User: The transcription antitermination protein NusB presents a hydrophobic helix, a serine-rich loop and a stretch of amide and acidic side chains. How can one minibinder cover the greasy part while satisfying the polar groups it buries?

Target: MRSPASAWRCLSISQVLELTELASVSRHLARRCAAQALYQWMMTGQPTAEIESAFISDDGLSDSDISYFRHLIEAIPERRDALEQRLHGMIERPLSQLDPVERAILLIGAYEILFRPDIPNGVAINEAIEIAHLFGATDSFKFVNGVLDRLAGEPRDI

Starting binder: DIKEIIRNKEIAEYFKGELAGHEEYYKIFKDFIDENGSNPELEERLNQLKAKIEYDKKQIKKYQ

The two are predicted to dock like this:
């Protein structure tokens, strides 16, 4: 009986590349790119389709990374009002006064907590914190953690 | 607190699952290259998968 590894030895290079896309699902890079793209969208007002094209060409994303990236930058702007309304209750000041980087990160985290039950809340918060470490000010991750932790503690009545 | 301990375990277990899947496909890719030779596109895909494995390991170490 052939092992799973030996069963695909007869595949073409194209078929192997397709299999690795199916099996290599990871959302970390997609989230990181989405934070940058949402920041740009908020600052410039460019159509998200134009922003998407620039990020896909530059960042070495796999097809599965591109799929989740595209999902985030389509879904989040569509739901911006609902997301910001829920975030508003967690923050003592207007969202417009937040650093735009923090705001982009919070939109991604809130989207995943409220609309992606397949992602555990702790993972969604951890990934938002990782992005805040990369792109935010020194203490942005503490703020992001506090806001999203409060959001995750509330019911998902959306 | 207990909430943080539960959250850390949840994060670590999530990335252990991711790591297991990524390592399985890394082996498949490596075995294919060893038997059939490589090219720049296959090497790029192997490098992408290595990066995902390293991220998984980093998260597991952070929260275990």
């Amino acid at each position: 009986m052939r092992s799973p590894a030996s069963a695909w030895r007869c595949l073409s290079i194209s078929q192997v590349l397709e299999l690795t896309e199916l099996a290599s699902v990871s959302r970390h890079l997609a989230r990181r790119c989405a934070a940058q793209a949402l920041y740009q969208w908020m600052m410039t007002g460019q159509p998200t389709a134009e922003i998407e094209s620039a990020f896909i060409s530059d960042d070495g994303l796999s097809d599965s990374d591109i799929s989740y990236f595209r999902h985030l930058i389509e879904a989040i702007p569509e739901r911006r009002d609902a997301l910001e309304q829920r975030l508003h209750g967690m923050i003592e000041r207007p969202l417009s006064q937040l650093d735009p980087v923090e705001r982009a990160i919070l939109l991604i985290g809130a989207y995943e907590i409220l609309f992606r039950p397949d992602i555990p809340n702790g993972v969604a918060i951890n990934e938002a914190i990782e992005i805040a470490h990369l792109f935010g000010a020194t203490d942005s991750f503490k703020f992001v953690n506090g806001v999203l932790d409060r959001l995750a503690g509330e019911p998902r009545d959306i | 607190d207990i909430k943080e301990i539960i959250r850390n375990k949840e994060i670590a277990e999530y990335f252990k699952g991711e790591l297991a899947g990524h390592e399985e496909y890394y082996k498949i890719f490596k075995d294919f290259i060893d038997e059939n030779g490589s090219n720049p596109e296959l090497e790029e895909r192997l490098n992408q998968l290595k990066a995902k494995i390293e991220y998984d390991k980093k998260q597991i170490k952070k929260y275990q």

Advisor: It lays two helices across the site, so each position faces different chemistry. The structures here, and every verdict on whether an edit helps binding, are computed rather than measured.

User: What does Y25S+F32Y do to the binder?

Advisor: Tyr25 rests on target Leu19 and Ala23, and Phe32 on target Trp8, Ile13 and Val16. This variant ranks far better and becomes the current lead. Ser25 hydrogen-bonds to the backbone of target Thr20, while Tyr32 keeps Ile13 and Val16. The smaller serine may let the helix settle closer, though neither edit is isolated.

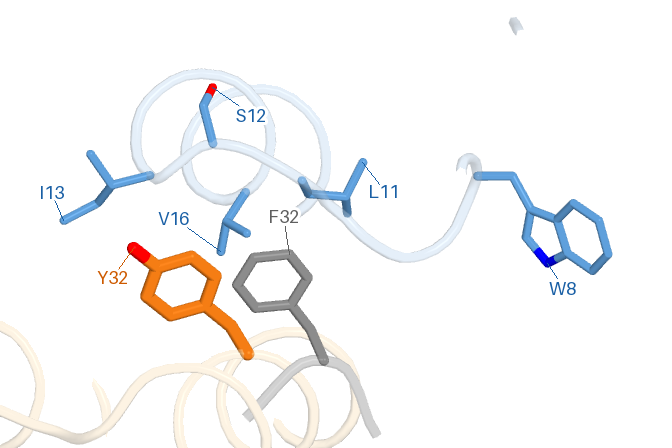
F32Y beside target Trp8, Ile13 and Val16, with the old side chain gray, the new one orange and target residues blue. In every panel, a dashed line is a polar contact in that particular model; the description keeps to bonds found in a majority of the models.

User: And G21H+S25N on that lead?

Advisor: Gly21 grazes target Ala23 and Ser24, near Ser25's bond to Thr20. The variant comes out far behind in the prediction, with no reliable placement on the target. Enlarging two close-lying residues may cause crowding.

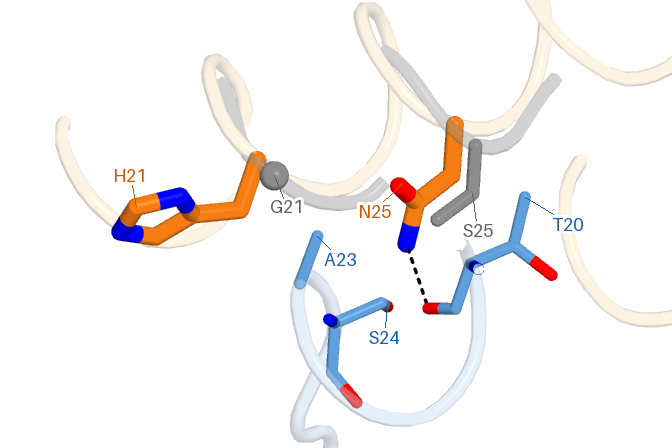
S25N and G21H near target Thr20, Ala23 and Ser24.

User: What about S25N+Y55N+Q59H?

Advisor: Ser25 bonds to target Thr20, Tyr55 to target His28 and Glu127, and Gln59 to target Asn126. By the model, this variant is far less likely to bind. No trustworthy arrangement emerges, perhaps because three hydrogen-bonding sites change at once.

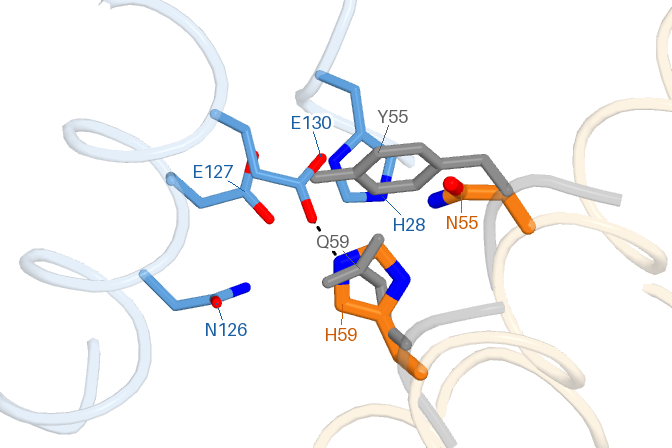
Y55N and Q59H with target His28, Asn126, Glu127 and Glu130.

User: How does F15Y fare?

Advisor: Phe15 lies against target Glu127. The modelled interface improves, making this the current lead. Tyr15 keeps that contact and hydrogen-bonds to target Asn126 and Glu127. Its hydroxyl probably gives these polar neighbors a partner that a bare ring cannot.

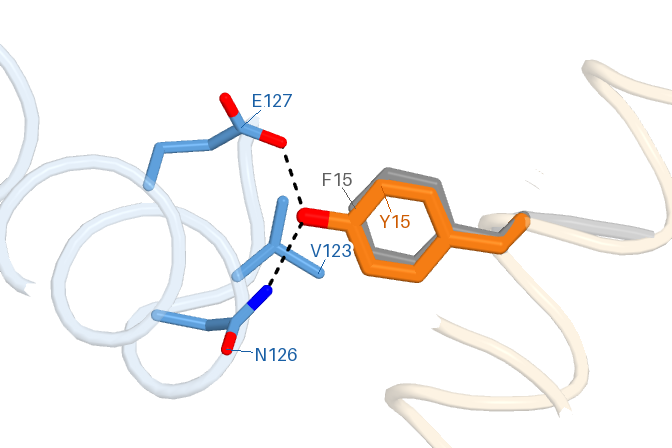
F15Y beside target Val123, Asn126 and Glu127.

User: What happens with N39A?

Advisor: Asn39, in the binder's loop, has no lasting target contact. The ranking hardly moves, so the lead stands. Ala39 only brushes target Ile13, apparently too lightly to matter.

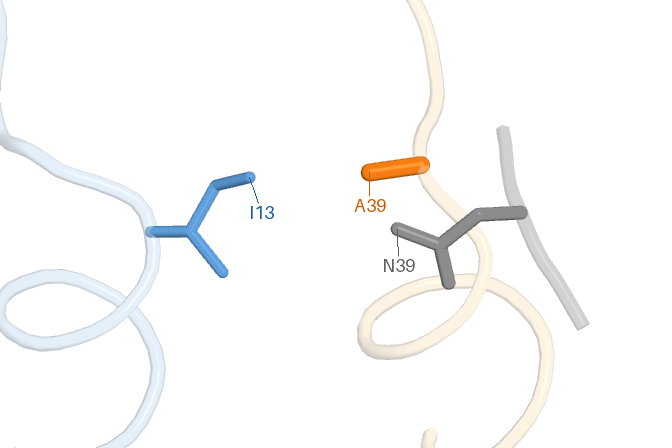
N39A near target Ile13.

User: And G21H+S25Y?

Advisor: Gly21 skims target Ala23 and Ser24, and Ser25 holds target Thr20. This variant ranks far worse. Both new rings meet Ala23, and His21 bonds to its backbone, but the Thr20 bond disappears and binder His22 loses Ser24. The added bulk plausibly lifts the helix off the target's loop.

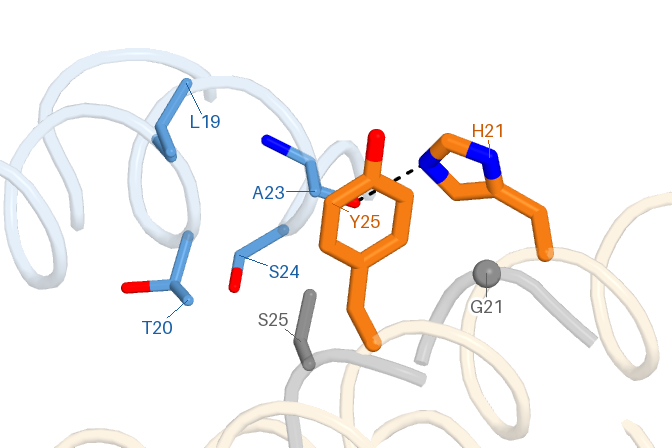
S25Y and G21H with target Leu19, Thr20, Ala23 and Ser24.

User: What about reversing a charge with E44K?

Advisor: Glu44 has no regular partner on the target. The prediction is essentially level, and the edit is not kept. Lys44 forms a salt bridge with target Asp59, but exposed ion pairs often gain little because water competes for both charges.

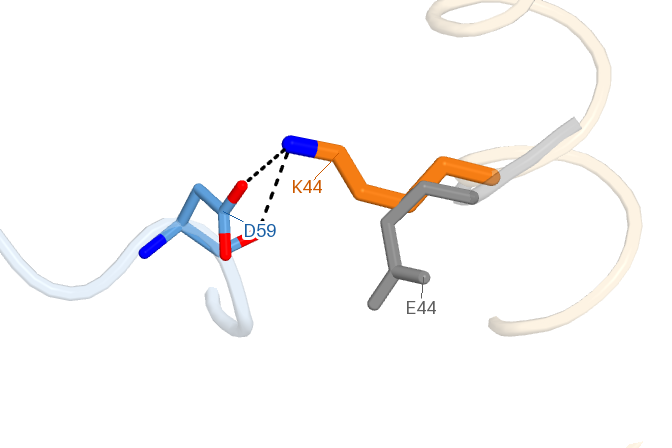
E44K beside target Asp59.

User: How does H22N+S25Y+D31Y compare?

Advisor: His22 hydrogen-bonds to target Ser24 and Ser26, Ser25 to target Thr20, and Asp31 has no consistent contact. The modelled interface deteriorates. Asn22 scarcely reaches the serines, Tyr25 covers target Leu19, Thr20 and Ala23, and Tyr31 meets target Ala5 and Trp8. The extra packing seems not to repay the lost hydrogen bonds.

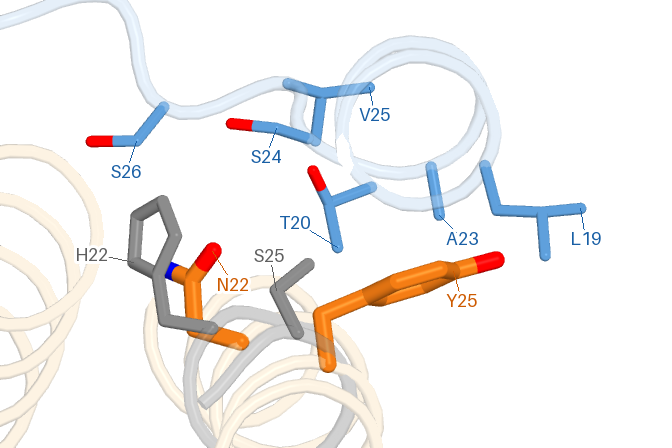
S25Y and H22N near target Leu19, Thr20, Ala23, Ser24 and Ser26.

User: And Y32F+L42V+Y55W?

Advisor: Tyr32 and Leu42 both touch target Ile13, while Tyr55 bonds to target His28 and Glu127. The combination is computed to be unfavorable. Phe32 and Val42 retain their hydrophobic partners, but Trp55 makes neither bond, and binder Lys58 loses its salt bridge to target Glu130. That suggests position 55 is responsible, without isolating it.

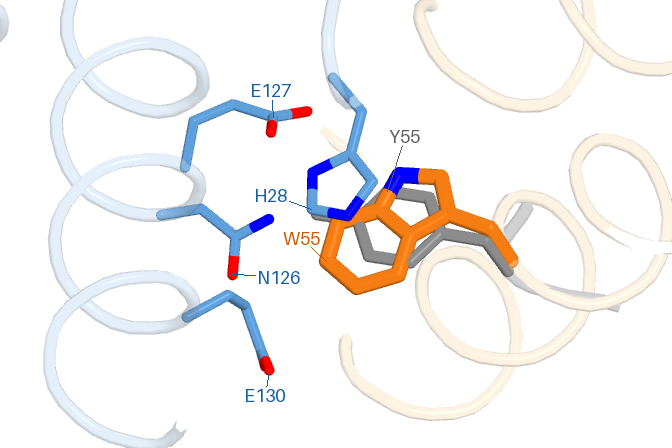
Y55W among target His28, Asn126, Glu127 and Glu130.

User: What does E10I+H22T+Q48Y do?

Advisor: Glu10 leans on target Pro120, His22 bonds to target Ser24 and Ser26, and Gln48 to the backbone of target Gly60. The variant ranks worse. Ile10 keeps Pro120, Thr22 only grazes Ser24, and Tyr48 shifts onto target Leu29 and Leu61. Again, trading hydrogen bonds for packing is a possible cause.

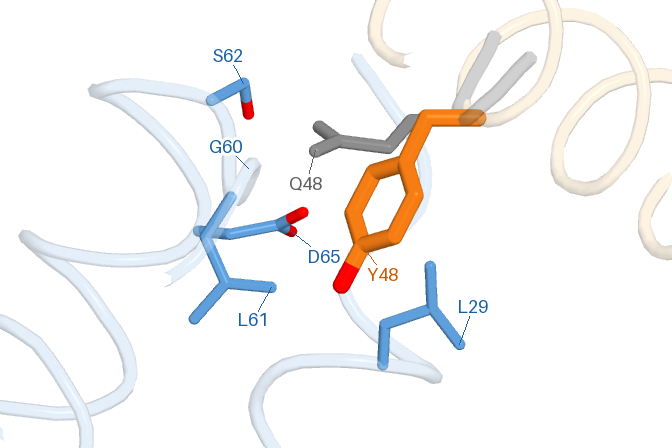
Q48Y near target Leu29, Gly60 and Leu61.

User: And Y15G+K52Y?

Advisor: Tyr15 bonds to target Asn126 and Glu127, and Lys52 pairs with target Asp65. The prediction puts this variant far behind and cannot place it with confidence. Glycine removes the ring and tends to loosen helices, while tyrosine cannot replace lysine's charge; either could contribute.

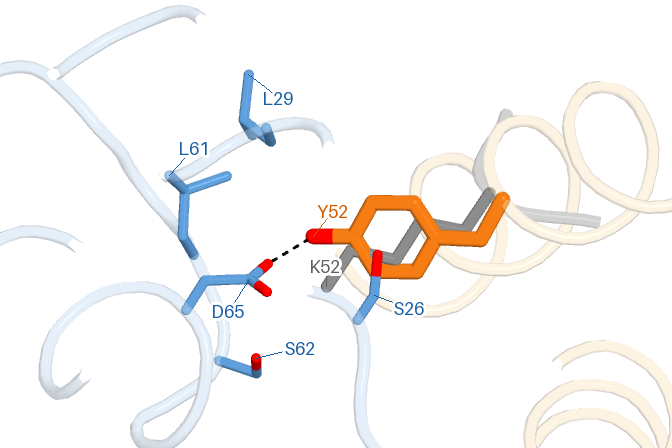
K52Y beside target Ser26, Ser62 and Asp65.

User: How about F29V+N39A+Y63F?

Advisor: Phe29 covers target Val16, Leu17 and Thr20, Asn39 has no fixed partner, and Tyr63 bonds to target Asn126. This variant comes out ahead in the prediction and becomes the current lead. Val29 just reaches Thr20, Ala39 brushes target Ile13, and Phe63 rests on Asn126 without the bond. Meanwhile binder Ile28 and Leu42 gain target Leu19 and Leu17, respectively, so removing a large ring may let its neighbors settle. N39A alone is neutral, but the credit cannot be divided.

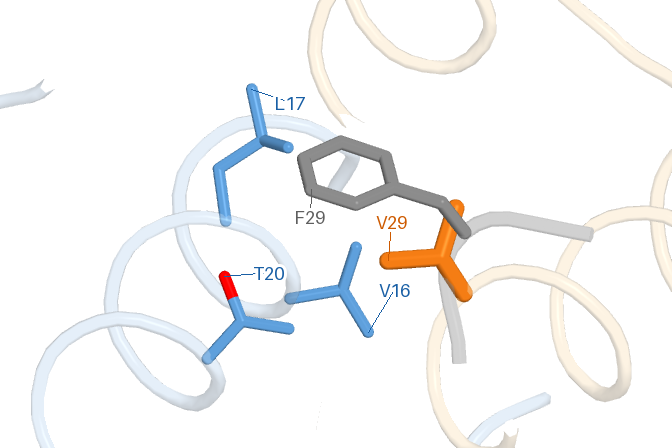
F29V with target Val16, Leu17 and Thr20.

User: What does R45K do to this lead?

Advisor: Arg45 hydrogen-bonds to target Thr20 and the Leu17 backbone, and pairs with target Glu21. The variant ranks about the same, so arginine stays. Lys45 drops the hydrogen bonds but keeps the salt bridge and Leu17 packing, which may be what counts here.

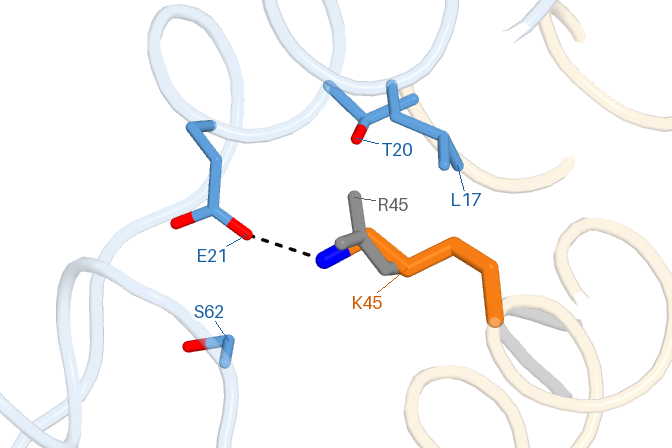
R45K near target Leu17, Thr20 and Glu21.

User: And E44Y?

Advisor: Glu44 now grazes target Gly60. The edit is computed to be roughly neutral and is left out. Tyr44 lies on target Asp59 and bonds to the Gly60 backbone. As with lysine, new contacts here seem to add little.

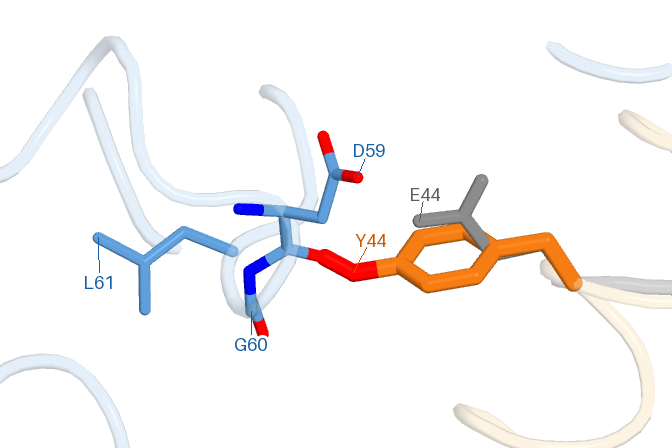
E44Y beside target Asp59, Gly60 and Leu61.

User: What about E18L?

Advisor: Glu18 sits against target Ser26. The variant is less likely to bind, by the model. Leu18 makes only glancing contact with target Val25, and binder His22 loses its bonds to target Ser24 and Ser26. A greasy side chain probably unsettles this polar patch.

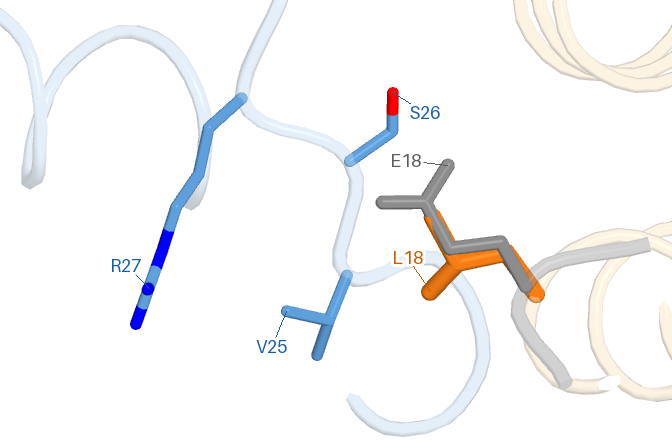
E18L near target Val25, Ser26 and Arg27.

User: How does Y32H fare?

Advisor: Tyr32 nestles among target Trp8, Leu11, Ile13 and Val16, bonding to the Leu11 backbone. The modelled interface holds about steady, and tyrosine stays. His32 keeps that bond and Val16 while adding target Arg9, so a smaller polar ring apparently suffices.

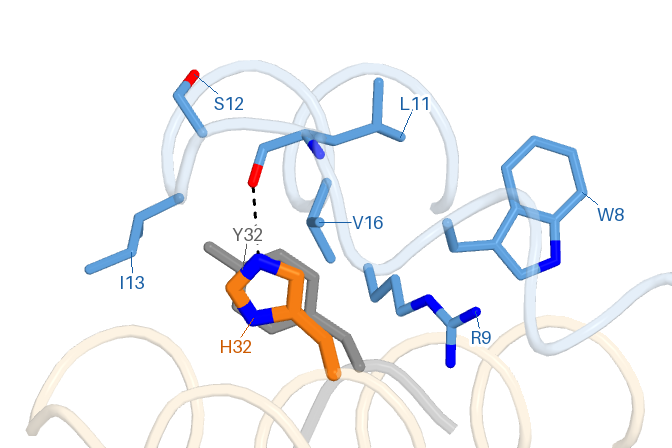
Y32H among target Trp8, Arg9, Leu11, Ile13 and Val16.

User: Which design ranks best overall?

Advisor: The one carrying F15Y+Y25S+F29V+F32Y+N39A+Y63F. It ranks far better than the start, and its interface is confidently predicted.

Final binder: DIKEIIRNKEIAEYYKGELAGHEESYKIVKDYIDENGSAPELEERLNQLKAKIEYDKKQIKKFQ

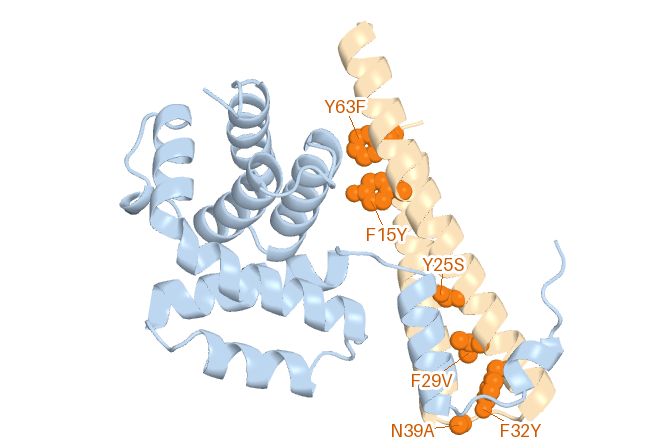
The whole final complex, with the target pale blue, the binder pale orange and side chains that differ from the start as orange spheres.

User: So what does this target want from a binder?

Advisor: The predictions favor hydrogen-bonding rings against its polar patches: tyrosine at binder position 15 for target Asn126 and Glu127, and probably Tyr55 for target His28 and Glu127 and His22 for the loop serines. Nearby, they prefer glutamate to leucine at 18. They also favor small residues at binder positions 21 and 25, with serine reaching the target's Thr20 backbone, although that evidence comes from combined edits.

Along the hydrophobic helix, the preferred design uses Ile28, Leu42, a modest side chain at 29 and a hydrogen-bonding ring at 32. Its positive residues at 7, 45 and 52 meet target Asp149, Glu21 and Asp65, while 58 and 62 share target Glu130.

The predictions argue against bulk at 21 and 25 and against giving up the hydrogen bonds at 15, 22 or 55, and they offer little reward for extra contacts at 44.